Q: What surface does this antibody Fv cover on its target, a PARP-type domain-containing protein from Hoylesella?

Target: MKAINNKIVRARKPHHCDFCGCKIEKGAMYNLQFNKDGGDVWSNREHLECFELTSIIEFGDYDGITEQLFCEAIQDYIYKNHYDENLDDISDEWQKLNRYEASKRILQELNEAGVKHLKLSI

Starting Fv: VH: QVQLQQPGAELVKPGASVRLSCKASGYPFLLHRMYWVRQRPGQGLQSIGGISPLLGSANFNERFKTKATLTVDKSSSIAYLQLNSLTSEDSAVYYCTREGGDRPSHFLDYWGQGTLVTVSA VL: DIQMTQTTSSLSASLGDRVTISCRASQDISNYLNWYQQKPDGTVKLLIYYTSNLGSGVSSRFSGSGSGTDYSLTIKNLEQEDIATYFCQQDYKLPFTFGGGTKLEIK

A model of the two together, with the target as the first chain:
Amino acid sequence: MKAINNKIVRARKPHHCDFCGCKIEKGAMYNLQFNKDGGDVWSNREHLECFELTSIIEFGDYDGITEQLFCEAIQDYIYKNHYDENLDDISDEWQKLNRYEASKRILQELNEAGVKHLKLSI
Amino acid sequence: QVQLQQPGAELVKPGASVRLSCKASGYPFLLHRMYWVRQRPGQGLQSIGGISPLLGSANFNERFKTKATLTVDKSSSIAYLQLNSLTSEDSAVYYCTREGGDRPSHFLDYWGQGTLVTVSA
Amino acid sequence: DIQMTQTTSSLSASLGDRVTISCRASQDISNYLNWYQQKPDGTVKLLIYYTSNLGSGVSSRFSGSGSGTDYSLTIKNLEQEDIATYFCQQDYKLPFTFGGGTKLEIK
């Protein structure tokens, strides 16, 4: 169903973020999320920034946030906000970022703009 | 259990500055934004601004942009509100409150007890 | 900024009564509306979030409803402990803003 607990932990080995898919480096702090739905219990690992970003992005009536859904949302944001008409594509600066780097910058931009609810176009 | 501990009172002189503290415990401090709310005597609640403990970045209600500064100490789990150039109009109760984690809302689920700031000559 | 208006500043009722407190936003806030109770000693507690969800440990005597710009809080079967000031607040966008409050007294 929904997250039953969140805990900040230090990575003792590399992991992958269940939202952006990028590496959580050894020694980094991340969110360990415990989830329950019916009789099933499982855990997710997320970069702290990616986890915070999910509190702003509205994913609608989805039954959980998959890596694919998260990545589509950040791509949609970048296309809408950082399109370069000269390239007919997103700007060079944004093209070079991996998904984790992009997520951090999106979070900073949304916080500065005071946006608490970002609707998906998809 | 979640707690936000604030000192009960501060007495300050006009023109001075004060830094109010909010000690957080019982939850993952970095995962919850912290907000500050002012209440003048006999008045309602007025948002001052908020801060992301993760990023250290703050946002402000426009009327407080030059009056207030928000900071955090991540290692101690303490949020700070600094008020500058105090006048008698700044005499009020100042609350810290945290943003909850439950979607889809950003409700303020736990509140400190408030600090009464009295600005008096 | 989104202006939140509670036109009733004070309200008097009897034990066991049912009361409704209104709140209006200056623009559509898409149900991003919360209610808080401030006791006479200054203690503030979340009652309702996202229009109609009860906060943790909050009595089911409280309920919320509304949409768009118009919202309400209902308290049924009033008890002595319900003496307080009630504030609505929008979390649709920053800065968060509060209604002026409705002070509830019990005769």
């Amino acid at each position: 169903m929904k997250a039953i607990n969140n805990k900040i932990v230090r990575a003792r080995k590399p992991h992958h973020c269940d939202f952006c898919g990028c590496k959580i480096e050894k020694g980094a702090m991340y969110n360990l999320q415990f989830n329950k739905d019916g009789g099933d219990v499982w855990s997710n690992r997320e970069h702290l920034e990616c986890f915070e970003l999910t509190s702003i992005i509205e994913f609608g009536d989805y039954d959980g946030i998959t890596e694919q859904l998260f990545c589509e949302a950040i791509q949609d944001y970048i296309y809408k906000n950082h399109y370069d008409e000269n390239l007919d594509d997103i700007s060079d600066e944004w093209q070079k970022l991996n998904r984790y780097e992009a997520s951090k910058r999106i979070l900073q931009e949304l916080n500065e703009a005071g946006v608490k609810h970002l609707k998906l176009s998809i | 259990q979640v707690q936000l501990q604030q000192p009960g009172a501060e007495l300050v002189k006009p023109g001075a500055s004060v830094r109010l503290s909010c000690k957080a415990s019982g939850y993952p401090f970095l995962l919850h934004r912290m907000y500050w709310v002012r209440q003048r005597p006999g008045q309602g609640l007025q948002s001052i601004g908020g801060i992301s403990p993760l990023l250290g970045s703050a946002n402000f209600n426009e009327r407080f942009k030059t009056k207030a500064t928000l900071t955090v100490d991540k290692s101690s789990s303490i949020a700070y509100l600094q008020l500058n150039s105090l006048t008698s109009e700044d005499s009020a109760v100042y609350y810290c409150t945290r943003e909850g984690g439950d979607r889809p809302s950003h409700f303020l689920d736990y509140w400190g007890q408030g600090t009464l700031v009295t600005v008096s000559a | 900024d989104i202006q939140m208006t509670q036109t009733t500043s004070s309200l008097s009722a009897s034990l066991g009564d049912r009361v409704t407190i209104s709140c209006r936003a200056s623009q559509d806030i898409s149900n991003y509306l919360n209610w808080y109770q401030q006791k006479p000693d200054g203690t503030v507690k979340l009652l309702i979030y996202y229009t109609s969800n009860l906060g943790s440990g909050v009595s089911s005597r409280f309920s919320g409803s509304g949409s768009g710009t118009d919202y309400s809080l209902t308290i049924k079967n009033l008890e002595q402990e319900d003496i307080a000031t009630y504030f609505c607040q929008q979390d649709y966008k920053l800065p968060f803003t509060f209604g002026g409050g409705t002070k509830l007294e019990i005769k």

A: It covers a helical patch and the neighboring strands and loops, with hydrophobic Ile8, Leu48 and Phe51, acidic Glu49 and Glu52, and a loop bearing Lys116 and His117. Binder residues are marked HC or LC, for heavy or light chain, and numbered sequentially along each chain; unmarked residues are the target's. All structures and binding effects here are model predictions, and experiments might show otherwise.

Q: What comes of leucine in place of HC Pro104, with tyrosine in place of HC His106?

A: The pair is predicted to be harmful. HC Pro104 only grazes His117, but HC His106 lies against it and hydrogen-bonds to the backbones of Ser55 and Lys116. The mutant has no reliable modelled pose, so its contacts cannot explain the result.

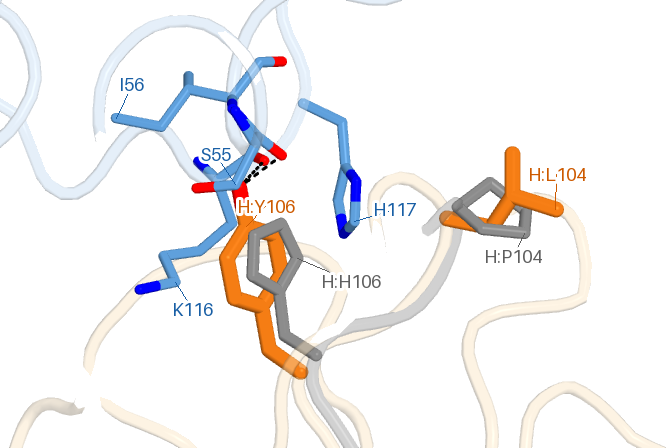
Leucine and tyrosine in place of HC Pro104 and HC His106, old side chains gray and new orange, with target Ser55, Lys116 and His117 blue. Only one of the repeated predictions is pictured each time, with dashes for its possible hydrogen bonds; the description keeps to bonds found in a majority of the models.

Q: And histidine in place of HC Leu54?

A: It strongly outperforms in silico and becomes the parent sequence. Histidine keeps leucine's contacts with Leu48 and Glu49 and adds a hydrogen bond to Glu52. HC Ser52 also bonds to Glu52, and HC Leu31 reaches Asn31. Giving that carboxylate polar partners may explain the gain.

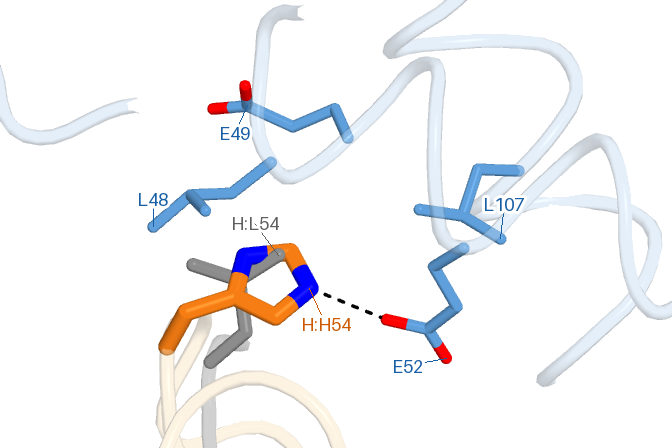
Histidine in place of HC Leu54, with Leu48, Glu49 and Glu52.

Q: What about tyrosine in place of HC Arg33, plus histidine in place of HC Gly101?

A: This mutant is far more likely to bind, by the model, and both mutations carry forward. The arginine forms a salt bridge with Glu52 but sits near the like-charged Lys116. Neutral tyrosine rests against Glu52 and Asn111, hydrogen-bonding to both. HC His101 meets Phe51, where glycine has no lasting contact. Meanwhile, HC His54 switches its bond from Glu52 to Glu49, and HC Ser57 and HC Asn59 gain hydrogen bonds. Neither mutation can take sole credit.

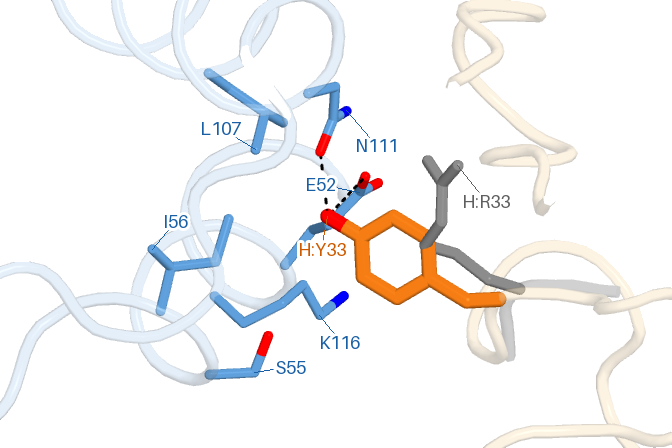
Tyrosine in place of HC Arg33, with Glu52, Asn111 and Lys116.

Q: How does serine in place of HC Pro104 fare?

A: It underperforms badly in silico. Either residue only brushes the target, but neighboring HC Arg103 loses its bond to the Thr54 backbone. Proline's rigidity probably helps shape this loop.

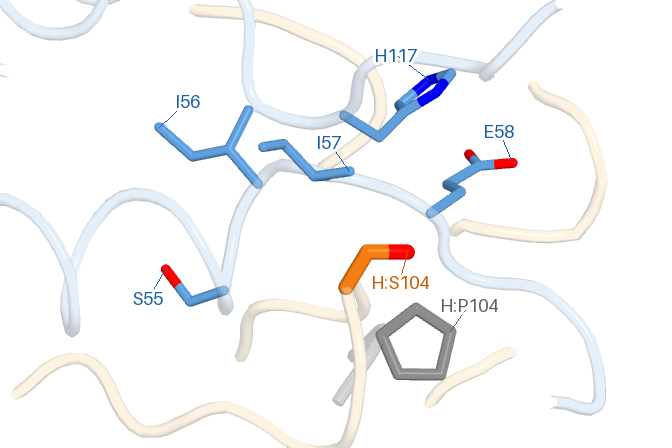
Serine in place of HC Pro104, with Ser55, Glu58 and His117.

Q: And alanine in place of LC Leu94?

A: It is predicted to be harmless but no better, so the parent sequence stays. Alanine gives up contact with Lys116 while gaining a backbone hydrogen bond to Gly114, perhaps an even trade.

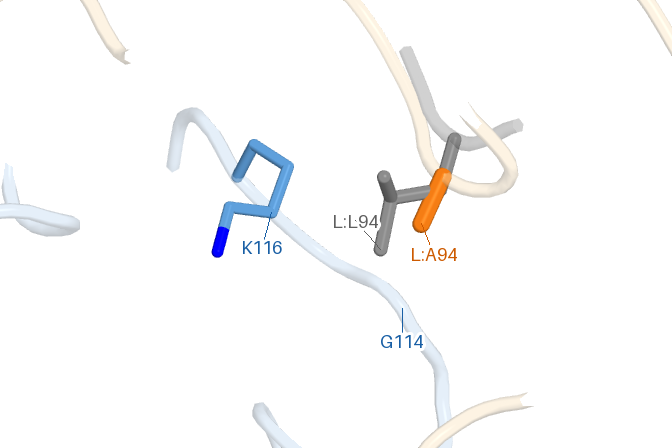
Alanine in place of LC Leu94, with Gly114 and Lys116.

Q: What of methionine in place of LC Leu94, with isoleucine in place of LC Phe96?

A: By the model, binding becomes less likely. Both positions still touch Lys116, and methionine gains the backbone bond to Gly114, so these contacts do not explain the drop. An aromatic ring may suit the lysine better, though that mutation is not isolated.

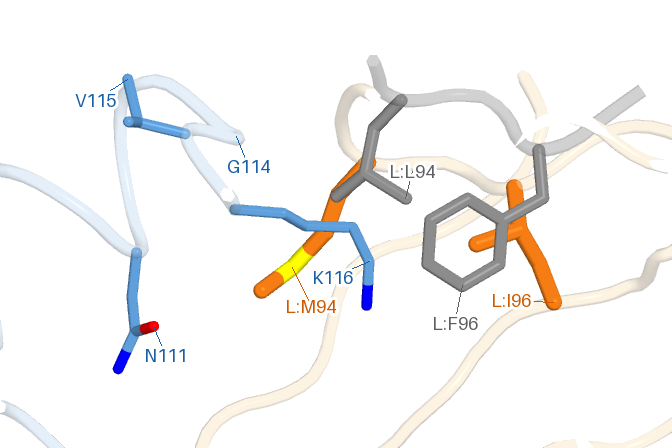
Methionine and isoleucine in place of LC Leu94 and LC Phe96, with Gly114 and Lys116.

Q: What happens with serine in place of HC His106?

A: The mutation is predicted to be very harmful. Histidine fits against Ser55, Lys116 and His117 and bonds to the backbone there, while serine merely skims the latter two. It is polar but seemingly too short to reach.

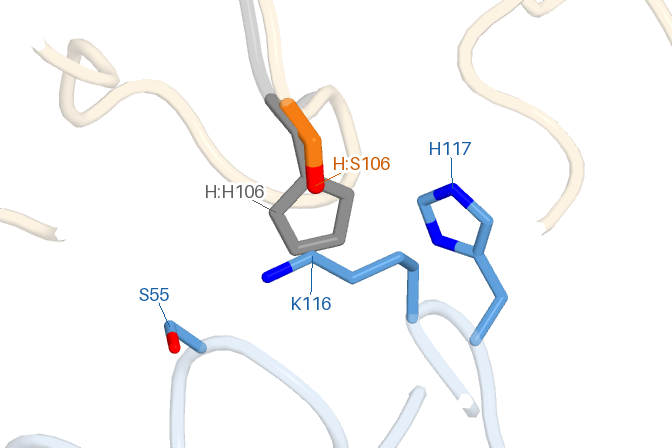
Serine in place of HC His106, with Ser55, Lys116 and His117.

Q: And aspartate in place of HC Asn59?

A: The model makes this mutant far less likely to bind. Asparagine bonds to the Glu112 backbone and touches Gly114; aspartate only grazes Asn111, and HC Tyr33 loses its bond to Glu52. The site may need the amide's hydrogen-bond donor, which aspartate lacks.

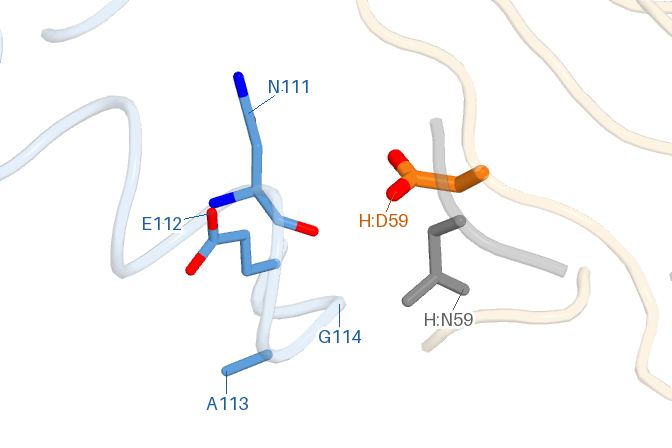
Aspartate in place of HC Asn59, with Asn111, Glu112 and Gly114.

Q: How about histidine in place of HC Tyr33?

A: It underperforms the parent sequence in silico. Histidine holds Glu52 but loses Asn111, suggesting that the smaller ring cannot span both.

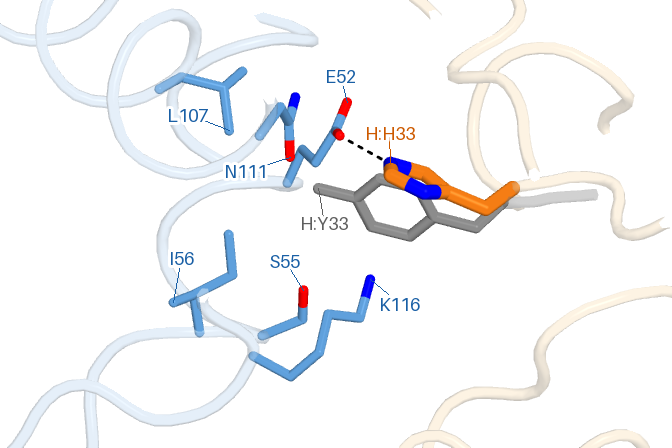
Histidine in place of HC Tyr33, with Glu52 and Asn111.

Q: What follows from valine in place of HC Glu99, with isoleucine in place of LC Tyr32?

A: Together they are predicted to be very harmful. Valine forfeits the salt bridge to Lys116, and HC Tyr35 loses its bond to that lysine too. Isoleucine still touches His117 but has no hydroxyl for Glu58. Both remove partners of charged residues, and either could drive the decline.

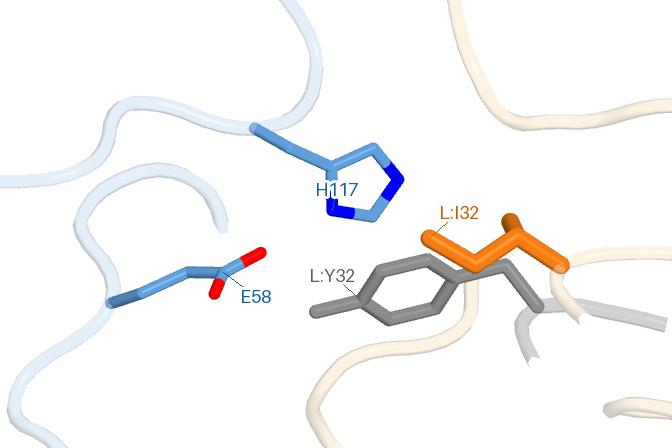
Isoleucine in place of LC Tyr32, with Glu58 and His117.

Q: And arginine in place of HC His101?

A: Binding is about as likely, by the model, and histidine stays. Arginine keeps the Phe51 contact, reaches Ser55, and bonds to Thr54 and the Phe51 backbone. HC Arg103 loses its bond to the Thr54 backbone, which may offset those gains.

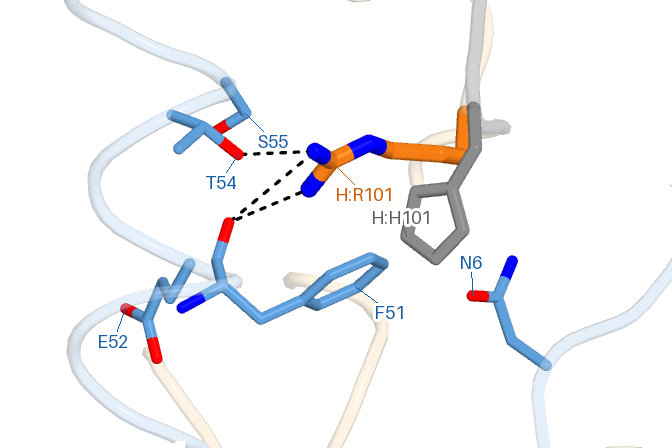
Arginine in place of HC His101, with Phe51, Thr54 and Ser55.

Q: What about histidine in place of HC Ser52, plus leucine in place of HC His106?

A: In silico, this mutant underperforms by a wide margin. HC His52 keeps serine's bond to Glu52 and presses against it, possibly crowding out HC Tyr33, which loses that partner. Leucine touches Lys116 and His117 but cannot make histidine's bonds to the target backbone. Their effects cannot be separated.

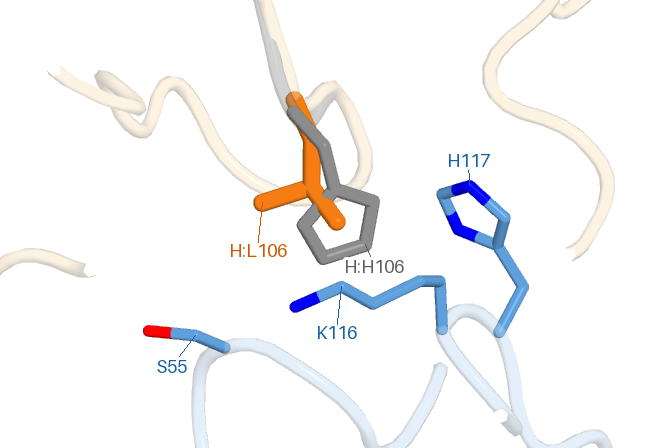
Leucine in place of HC His106, with Ser55, Lys116 and His117.

Q: How does aspartate in place of HC Leu31 do?

A: It is predicted to be highly harmful. Leucine nestles among Ile8, Asn31 and Phe51, whereas aspartate retains only Ile8. A charge probably fits poorly on this largely hydrophobic patch.

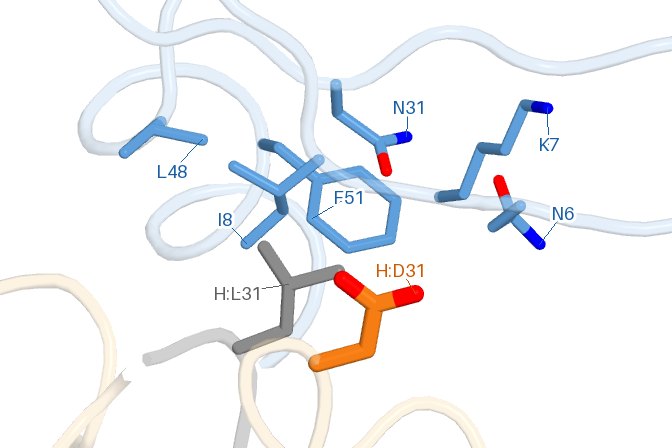
Aspartate in place of HC Leu31, with Ile8, Asn31 and Phe51.

Q: And leucine in place of HC His54, restoring the starting residue?

A: This is predicted to be helpful, and it becomes the parent sequence. Leucine still lies against Leu48 and Glu49, but the bond to Glu49 goes, as do those from HC Ser57 and HC Asn59, so the contacts do not explain the gain. Histidine's earlier advantage may have depended on bonding to Glu52. With HC Tyr33 serving that residue, a hydrophobic partner for Leu48 may be worth more.

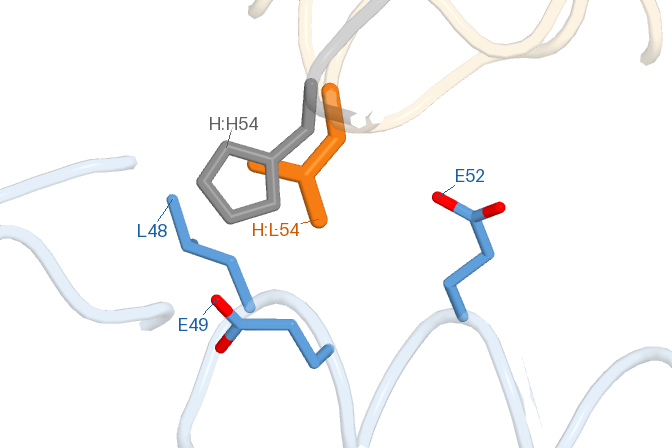
Leucine in place of HC His54, with Leu48, Glu49 and Glu52.

Q: What does phenylalanine in place of HC Tyr33 do?

A: It leaves the Fv less likely to bind, by the model. Without the hydroxyl, the bonds to Glu52 and Asn111 vanish and the ring hardly meets either, suggesting that the hydroxyl anchors it.

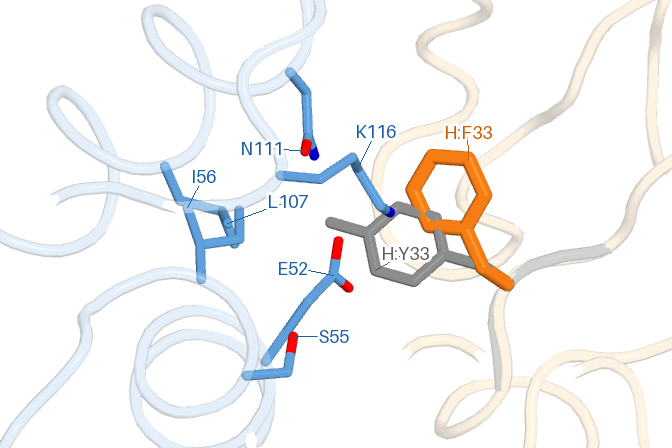
Phenylalanine in place of HC Tyr33, with Glu52 and Asn111.

Q: And arginine in place of HC Tyr33, with tyrosine in place of HC Arg103?

A: The pair greatly underperforms in silico. HC Arg33 regains the Glu52 salt bridge and bonds to Ser55, but loses Asn111 and again sits near positive Lys116. HC Tyr103 touches Ser55, giving up the bonds to Thr54 and contact with Ile65. Both repulsion and lost contacts may contribute.

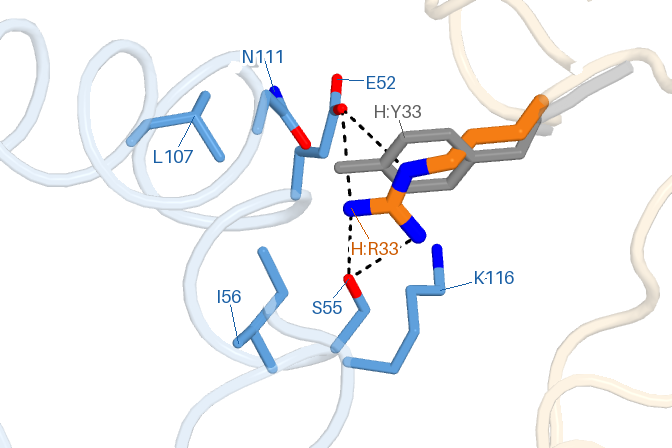
Arginine in place of HC Tyr33, with Glu52, Ser55 and Lys116.

Q: Which design is best overall?

A: The one with tyrosine in place of HC Arg33 and histidine in place of HC Gly101, with HC Leu54 restored. By the model, it is far more likely to bind than the start, and its interface is predicted with confidence.

Final Fv: VH: QVQLQQPGAELVKPGASVRLSCKASGYPFLLHYMYWVRQRPGQGLQSIGGISPLLGSANFNERFKTKATLTVDKSSSIAYLQLNSLTSEDSAVYYCTREGHDRPSHFLDYWGQGTLVTVSA VL: DIQMTQTTSSLSASLGDRVTISCRASQDISNYLNWYQQKPDGTVKLLIYYTSNLGSGVSSRFSGSGSGTDYSLTIKNLEQEDIATYFCQQDYKLPFTFGGGTKLEIK

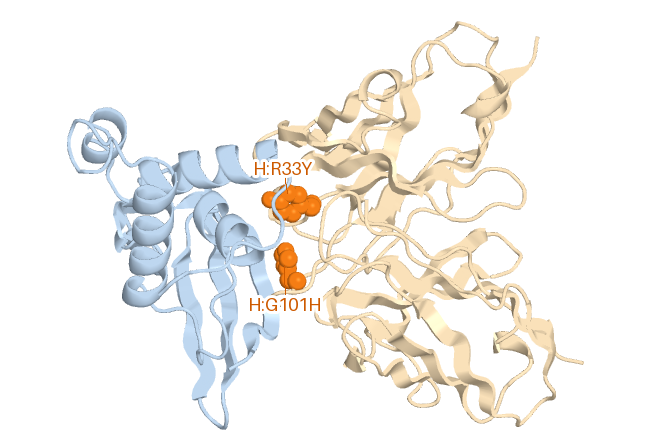
The final complex, target pale blue and binder pale orange, with the changed side chains, HC Tyr33 and HC His101, as orange spheres.

Q: What does this target want from a binder?

A: The predictions favor a tyrosine at HC 33 spanning Glu52 and Asn111, a histidine at HC 106 reaching the target backbone, and a proline at HC 104. They favor leucine at HC 31 against Ile8 and Phe51 and, once HC Tyr33 and HC His101 are present, at HC 54. Paired mutations suggest, less directly, keeping acidic HC Glu99 and aromatic LC Phe96 at Lys116, LC Tyr32 at Glu58, HC Arg103 at Thr54 and small HC Ser52 at Glu52. HC 101 tolerates arginine, and LC 94 alanine.

They disfavor aspartate at HC 31 or HC 59, shortening the polar side chains at HC 33 and HC 106, and probably a positive charge beside Lys116.